Minibinder design review: ATP-binding protein from Actinomycetes

Target sequence: MGPHGDSDSRAHPPPDGYLTRAGYALDGGPGCISDARHHATAFLDDARAAHHLTVSERARDLTELVVSELVTNALKYAPGPVLMELCVSTESVDVVVWDSDPTVPAALAFDPGRIGRHGMEIVRAVTTGLFVEQEPIGKRITARIALTGAPSLA

Starting binder: MSLLEKLKELFEEVKKLYEAKKKGKEDKDFFEKAKEVLEEAVKEIRKSKVSEKEKKEVKAILFKFKVVLISILDREVINKILEKAVKALEK

Predicted complex (target, then binder):
Amino acid sequence: MGPHGDSDSRAHPPPDGYLTRAGYALDGGPGCISDARHHATAFLDDARAAHHLTVSERARDLTELVVSELVTNALKYAPGPVLMELCVSTESVDVVVWDSDPTVPAALAFDPGRIGRHGMEIVRAVTTGLFVEQEPIGKRITARIALTGAPSLA
Amino acid sequence: MSLLEKLKELFEEVKKLYEAKKKGKEDKDFFEKAKEVLEEAVKEIRKSKVSEKEKKEVKAILFKFKVVLISILDREVINKILEKAVKALEK
Repeated sequence: MGPHGDSDSRAHPPPDGYLTRAGYALDGGPGCISDARHHATAFLDDARAAHHLTVSERARDLTELVVSELVTNALKYAPGPVLMELCVSTESVDVVVWDSDPTVPAALAFDPGRIGRHGMEIVRAVTTGLFVEQEPIGKRITARIALTGAPSLA
Repeated sequence: MSLLEKLKELFEEVKKLYEAKKKGKEDKDFFEKAKEVLEEAVKEIRKSKVSEKEKKEVKAILFKFKVVLISILDREVINKILEKAVKALEK
């Protein structure tokens, strides 16, 4: 951390940009992924109301998709609980998932030939940022989803 | 008492701290207590001979500590202590 280091150099957050965030421990039991989607929907509703944000229907749908794919990936490859954090700024929502396995998913490691990794390719395709950071225990994956966009007629 | 049982007991202490925080009943030593529980886990690991199978189980329990403690302590503080735990496991 240098004299001008006023942001986390190991992550890619929007500087000073998170308006609110919430964390959820997910134990992997039945309904866990549905619970994660409900948490995301409630979080966006609360953030929209509290901060007068515009959240498009596309952004809501993509957030639920990304939550499902990241949590499914974490539960498939890692024992124990998964931590999900949702962080919203004026322009985006970050879906952050931590699990205990430090192994980087193959789709993030550019291995397009494997079944099951299609979910991560979809996540990469629909997000404006996708980041993986190893931690002393496990890893975290951050997917950034834009809150607004012009409707597409195509 | 096995290392895993000792770690599970320490995790119960972490859960008590979390419940106290949820109720707004943090005392003046709350953050130091949270750090001390995690550092005690490191000490227990250092005292133990840990098989390769046990290493995975220990890491899983330590991740549970992280999940609960992230609402109490800064991530950098947690990760600094967890680095000590990983080094102790790899000895």

None of these binders was made or assayed; all structures and binding effects are predictions.

1. Following p.Ile70Leu, the target was predicted to be bound about as well as by the parent, here the starting binder, which was retained. In helix 3, Ile70 had rested against target Leu83 and Trp98, whereas leucine only grazed Leu83. A new hydrogen bond from binder Lys66 to the target backbone may have compensated.

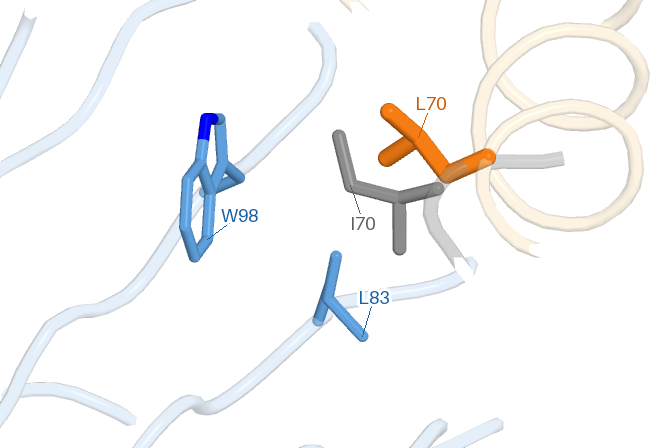
The p.Ile70Leu site, with the old side chain gray, the new one orange, and target Leu83 and Trp98 blue. Here and below, any dashes link polar atoms that lie close in one sampled model; a bond that most other predictions lack is treated as absent in the text.

2. Computationally, the binder carrying p.Lys66Glu bound less well than the parent and was dropped. Lys66, in helix 3, had formed a salt bridge with target Glu135. The mutant could not be placed reliably, plausibly because the mutation set acid against acid.

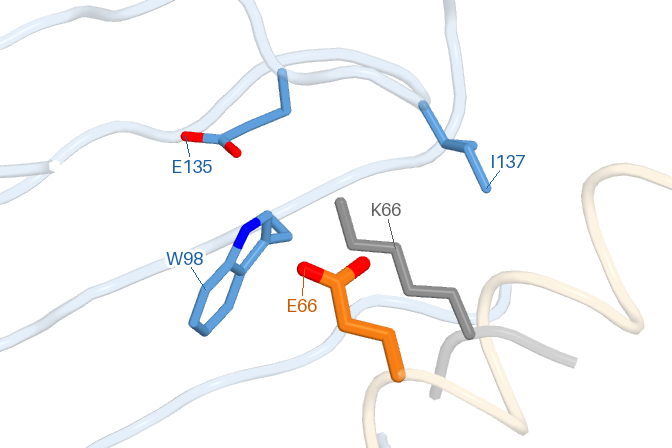
The p.Lys66Glu site with target Trp98, Glu135 and Ile137.

3. Bearing p.Val68Tyr/p.Ser71Leu, the binder was predicted to bind far more strongly, and it became the parent. Neither helix 3 position had previously held a steady contact. Now Tyr68 lay against target Ala25 and Pro81, and Leu71 against target Gly23, Ala25 and Leu83. The larger side chains probably covered more of this nonpolar strand surface, though neither mutation was tried alone.

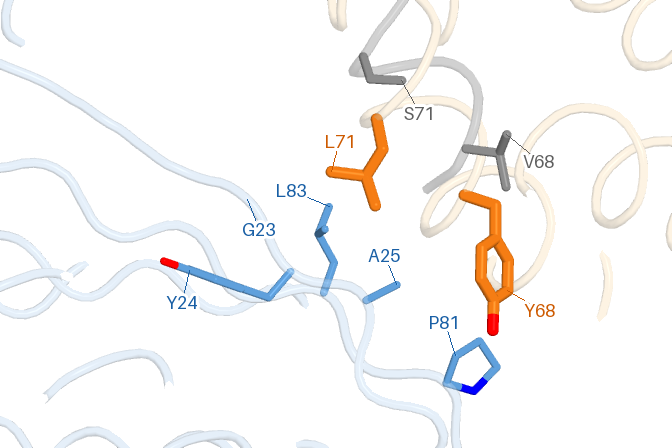
The p.Val68Tyr/p.Ser71Leu sites with target Gly23, Ala25, Pro81 and Leu83.

4. The p.Tyr18Glu/p.Tyr68Trp mutant was expected to bind far more weakly than the parent. In helix 1, Glu18 lost tyrosine's faint contact with target Ala25. Binder Trp68 kept Ala25 but lost target Pro81, while binder Leu71 left target Ala25 and Leu83. The bigger ring may have disturbed the fit, although the new charge could also have contributed.

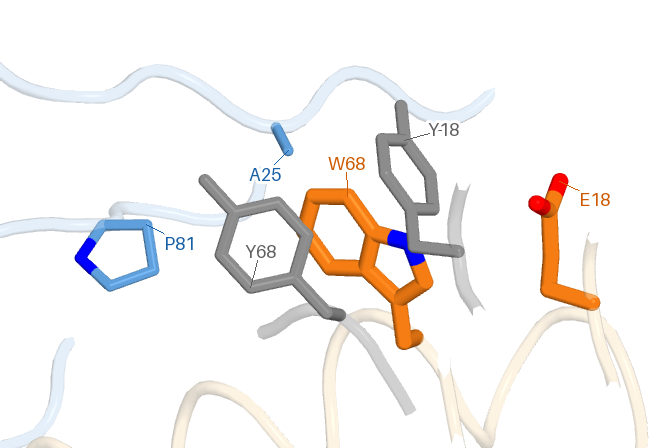
The p.Tyr18Glu/p.Tyr68Trp sites with target Ala25 and Pro81.

5. For p.Leu62Trp/p.Val67Trp versus the parent, the prediction was much weaker binding. In helix 3, Leu62 had met target Ile137, and Val67 had nestled among target Ala25, Pro81, Val82 and Leu83. No dependable complex emerged, suggesting too little room for one or both tryptophans.

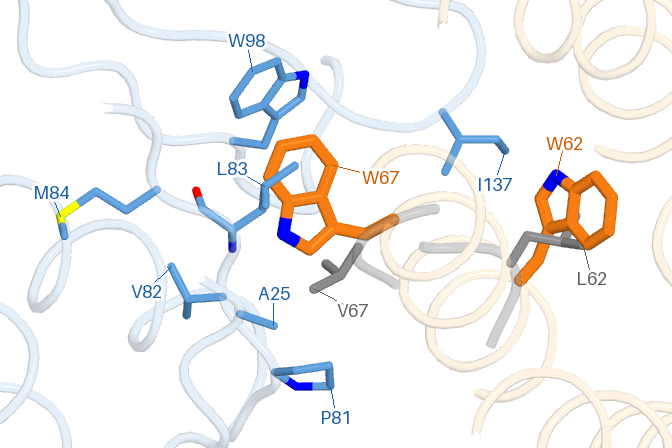
The p.Leu62Trp/p.Val67Trp mutant laid onto the parent's pose, with target Ala25, Pro81, Leu83 and Ile137.

6. Following p.Lys28Pro, predicted binding fell far below the parent's. Neither residue at this binder loop position steadily touched the target. Elsewhere, binder Arg75 lost its salt bridge to target Glu135 and approached the like-charged target Arg21. Proline may have strained the loop, but local contacts did not explain the result.

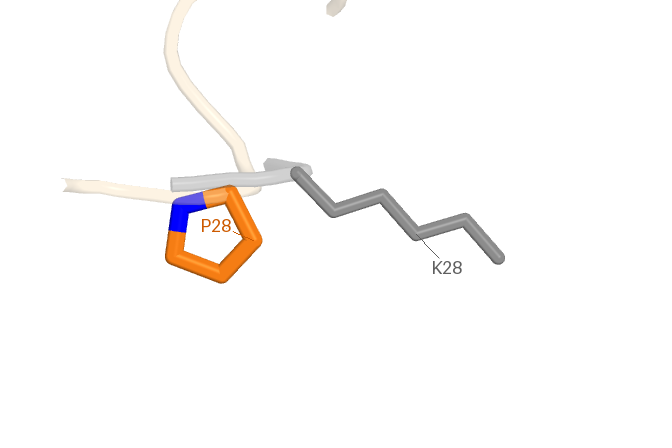
The p.Lys28Pro site, with the parent laid onto the mutant's pose and no target residue close enough to draw.

7. Computationally, the binder carrying p.Lys66Glu/p.Tyr68Ile compared very unfavorably with the parent. Its position on the target was uncertain. Lys66 had paired with target Glu135 and hydrogen-bonded to the backbone of target Ile137, while Tyr68 had covered target Ala25 and Pro81. Charge reversal and loss of the ring may both have mattered.

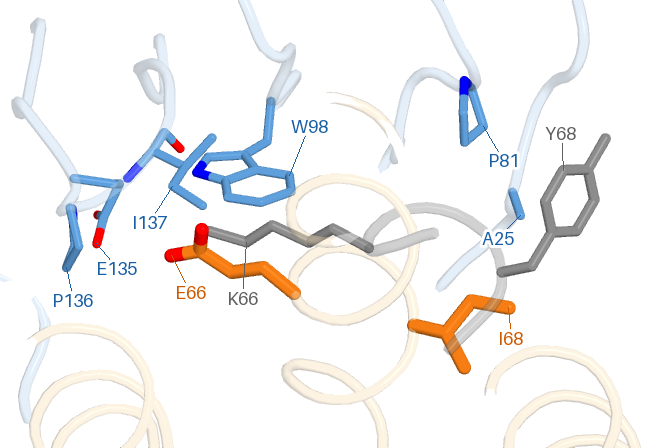
The p.Lys66Glu/p.Tyr68Ile sites with target Ala25, Pro81, Glu135 and Ile137.

8. Bearing p.Val67Asn/p.Arg75Ala, the binder had much lower predicted affinity than the parent. Asn67 traded valine's nonpolar contacts for a hydrogen bond to the backbone of target Pro81. In helix 4, Ala75 lost arginine's salt bridge to target Glu135 and only brushed target Trp98. The new bond apparently could not repay these losses.

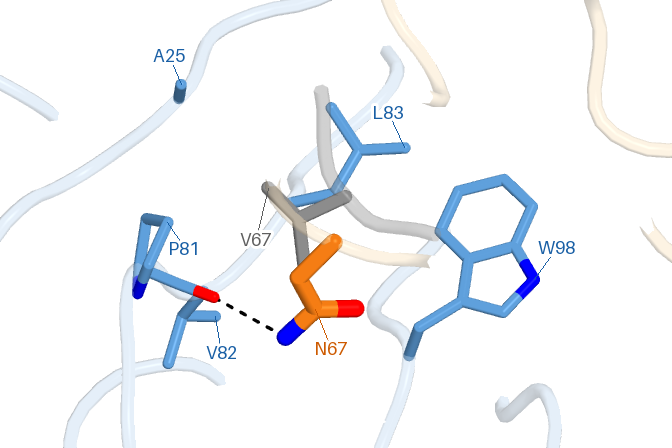
The p.Val67Asn site with target Ala25, Pro81, Val82 and Leu83.

9. The p.Leu62Glu/p.Glu83Phe mutant was expected to bind far more weakly than the parent. Binder Leu62 had touched target Ile137, and binder Glu83, in helix 4, target Pro136. A charge beside Ile137 was probably costly, but without a trustworthy model of this double mutant, the cause stayed unresolved.

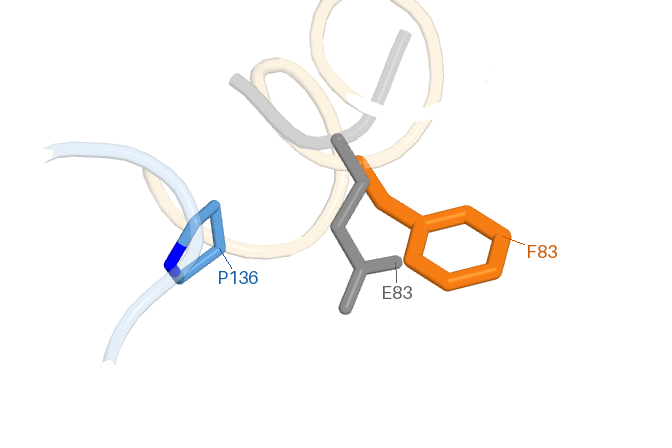
The p.Glu83Phe site with target Pro136, the mutant laid onto the parent's pose.

10. For p.Val67Leu versus the parent, the computed outcome was much weaker binding. Leucine reached target Trp98 but lost target Ala25, as did binder Tyr68 and Leu71. Even this small increase in bulk seemed to lift the neighboring side chains away.

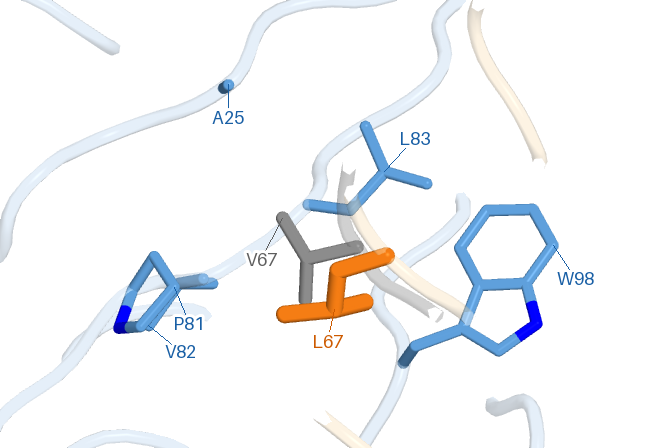
The p.Val67Leu site with target Ala25, Pro81, Leu83 and Trp98.

11. Following p.Leu62Met/p.Leu71Val, the target was predicted to be bound far less well than by the parent. Met62 still met target Ile137, but Val71 kept only target Gly23, losing Ala25 and Leu83. Valine's shorter reach was a plausible cause, though it was not isolated.

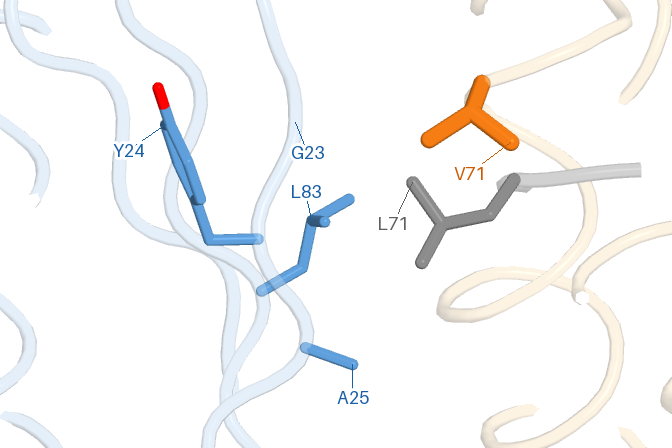
The p.Leu71Val site with target Gly23, Ala25 and Leu83.

12. Computationally, the binder carrying p.Phe11Tyr bound better than the parent and replaced it. In helix 1, Phe11 had made no lasting target contact, while tyrosine just skimmed target Pro81. So faint a contact did not fully explain the gain.

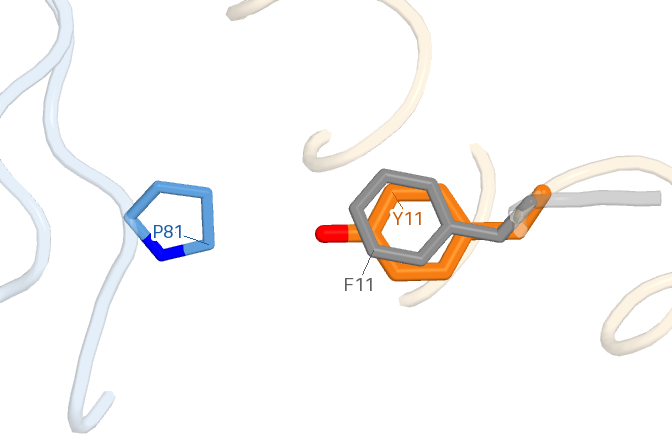
The p.Phe11Tyr site with target Pro81.

13. Bearing p.Leu62Ile, the binder was predicted to bind less strongly than the new parent. Both side chains contacted target Ile137, but binder Arg75 switched its salt bridge from target Glu135 to Glu85. Branching nearer the backbone may have altered how the helix sat.

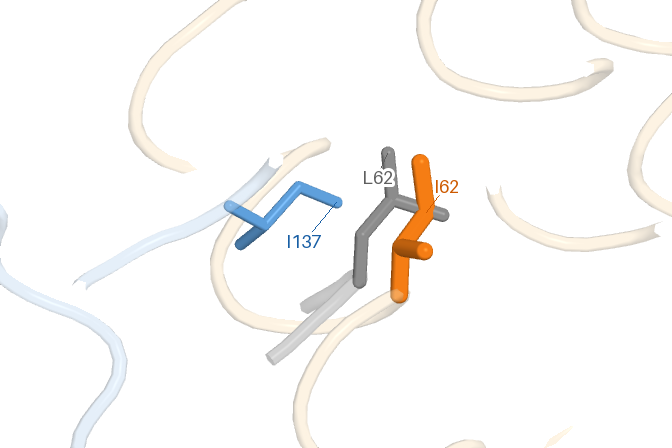
The p.Leu62Ile site with target Ile137.

14. The p.Lys64Ala/p.Leu82Thr mutant was expected to bind more weakly than the parent. Ala64 in helix 3 still touched target Pro81, and Thr82 in helix 4 still touched target Ile137. However, binder Lys59 left Ile137, and binder Lys66 lost its salt bridge and hydrogen bond, suggesting that the smaller side chains loosened the hold on that target loop.

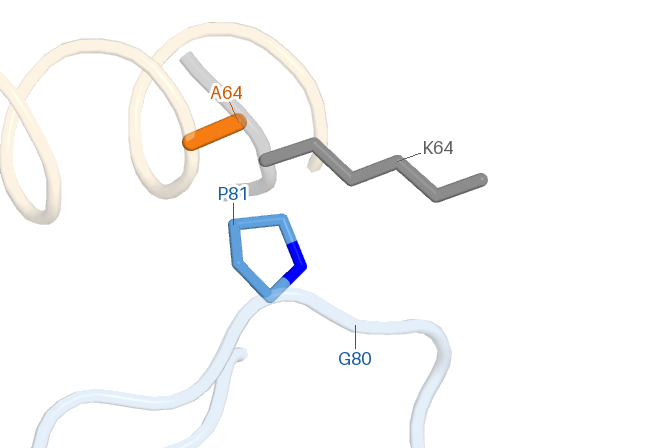
The p.Lys64Ala site with target Gly80 and Pro81.

15. For p.Asn79His/p.Glu83Gln versus the parent, the prediction was weaker binding. Both helix 4 positions stayed against target Pro136, and His79 added a hydrogen bond to target Ser7. Binder Arg75, however, exchanged target Glu135 for Glu85 and neared target Arg10 and Arg21, where repulsion may have outweighed the new bond.

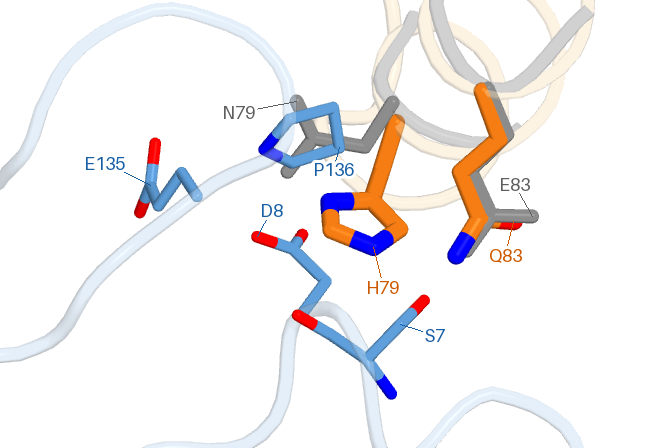
The p.Asn79His/p.Glu83Gln sites with target Ser7, Glu135 and Pro136.

16. Following p.Lys59Tyr/p.Tyr68Ile, modelled binding was far poorer than the parent's. Tyr59, in helix 3, preserved lysine's contact with target Ile137, but Ile68 no longer held target Ala25 or Pro81. This suggested that the ring's reach mattered at position 68, without excluding an effect of Tyr59.

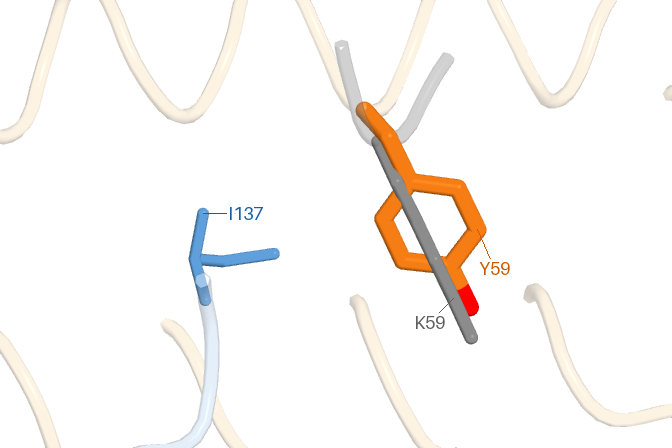
The p.Lys59Tyr site with target Ile137.

17. Computationally, the binder carrying p.Leu71Gln bound far less well than the parent. Glutamine kept target Leu83 but lost Gly23 and Ala25. Its polar amide was presumably a poor match for this nonpolar patch.

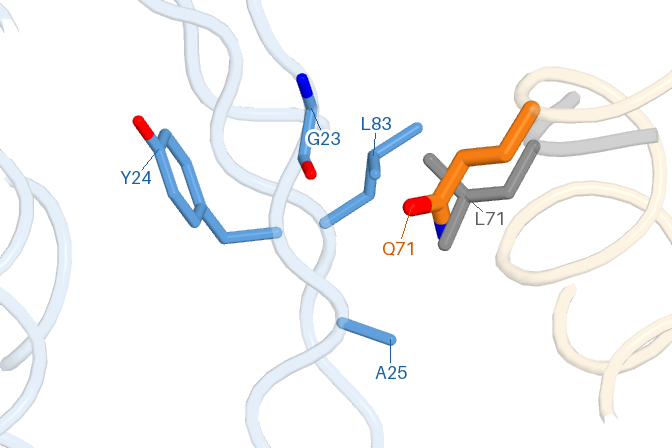
The p.Leu71Gln site with target Gly23, Ala25 and Leu83.

18. Bearing p.Lys66Glu, this time on the current parent, the binder was predicted to bind far less strongly. Glu66 leaned on target Trp98, giving up the salt bridge to Glu135 and the backbone bond to Ile137. Binder Lys59 and Leu82 also left target Ile137, consistent with repulsion from that loop.

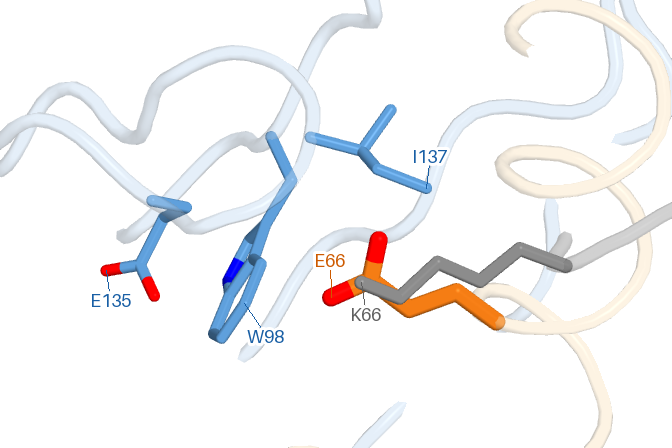
The p.Lys66Glu site with target Trp98, Glu135 and Ile137.

The best design was mutant 12, carrying p.Phe11Tyr/p.Val68Tyr/p.Ser71Leu. It was predicted to bind far better than the starting binder, with a confidently modelled interface.

Final binder: MSLLEKLKELYEEVKKLYEAKKKGKEDKDFFEKAKEVLEEAVKEIRKSKVSEKEKKEVKAILFKFKVYLILILDREVINKILEKAVKALEK

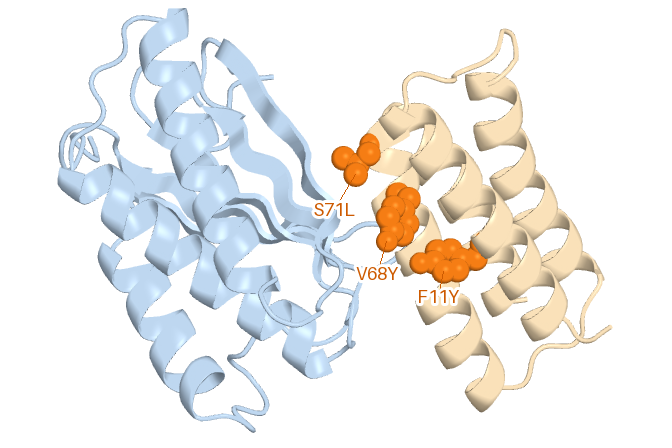
The final complex, with the target pale blue, the binder pale orange and side chains changed from the start as orange spheres.

The predictions favored a closely fitted, largely nonpolar face on binder helix 3. Over the target patch around Ala25, Pro81 and Leu83, this meant a compact valine at 67, a tyrosine at 68 and a leucine at 71, with Tyr11 from helix 1 at the edge. Binder Phe63, never varied, and Ile70 covered target Trp98, and leucine was tolerated at 70.

At the target's Glu135 to Ile137 loop, the predictions favored a positive charge at binder Lys66. Binder Arg75 also paired with target Glu133 and Glu135, while binder Leu62, Leu82 and Val86 supplied nonpolar contact with Ile137. Single mutations argued against an acid at binder position 66, extra bulk at 67, a polar side chain at 71, isoleucine at 62 and proline at 28. Replacing Tyr68, shortening Leu71 and removing Arg75 also looked unfavorable, though only in combination with other mutations.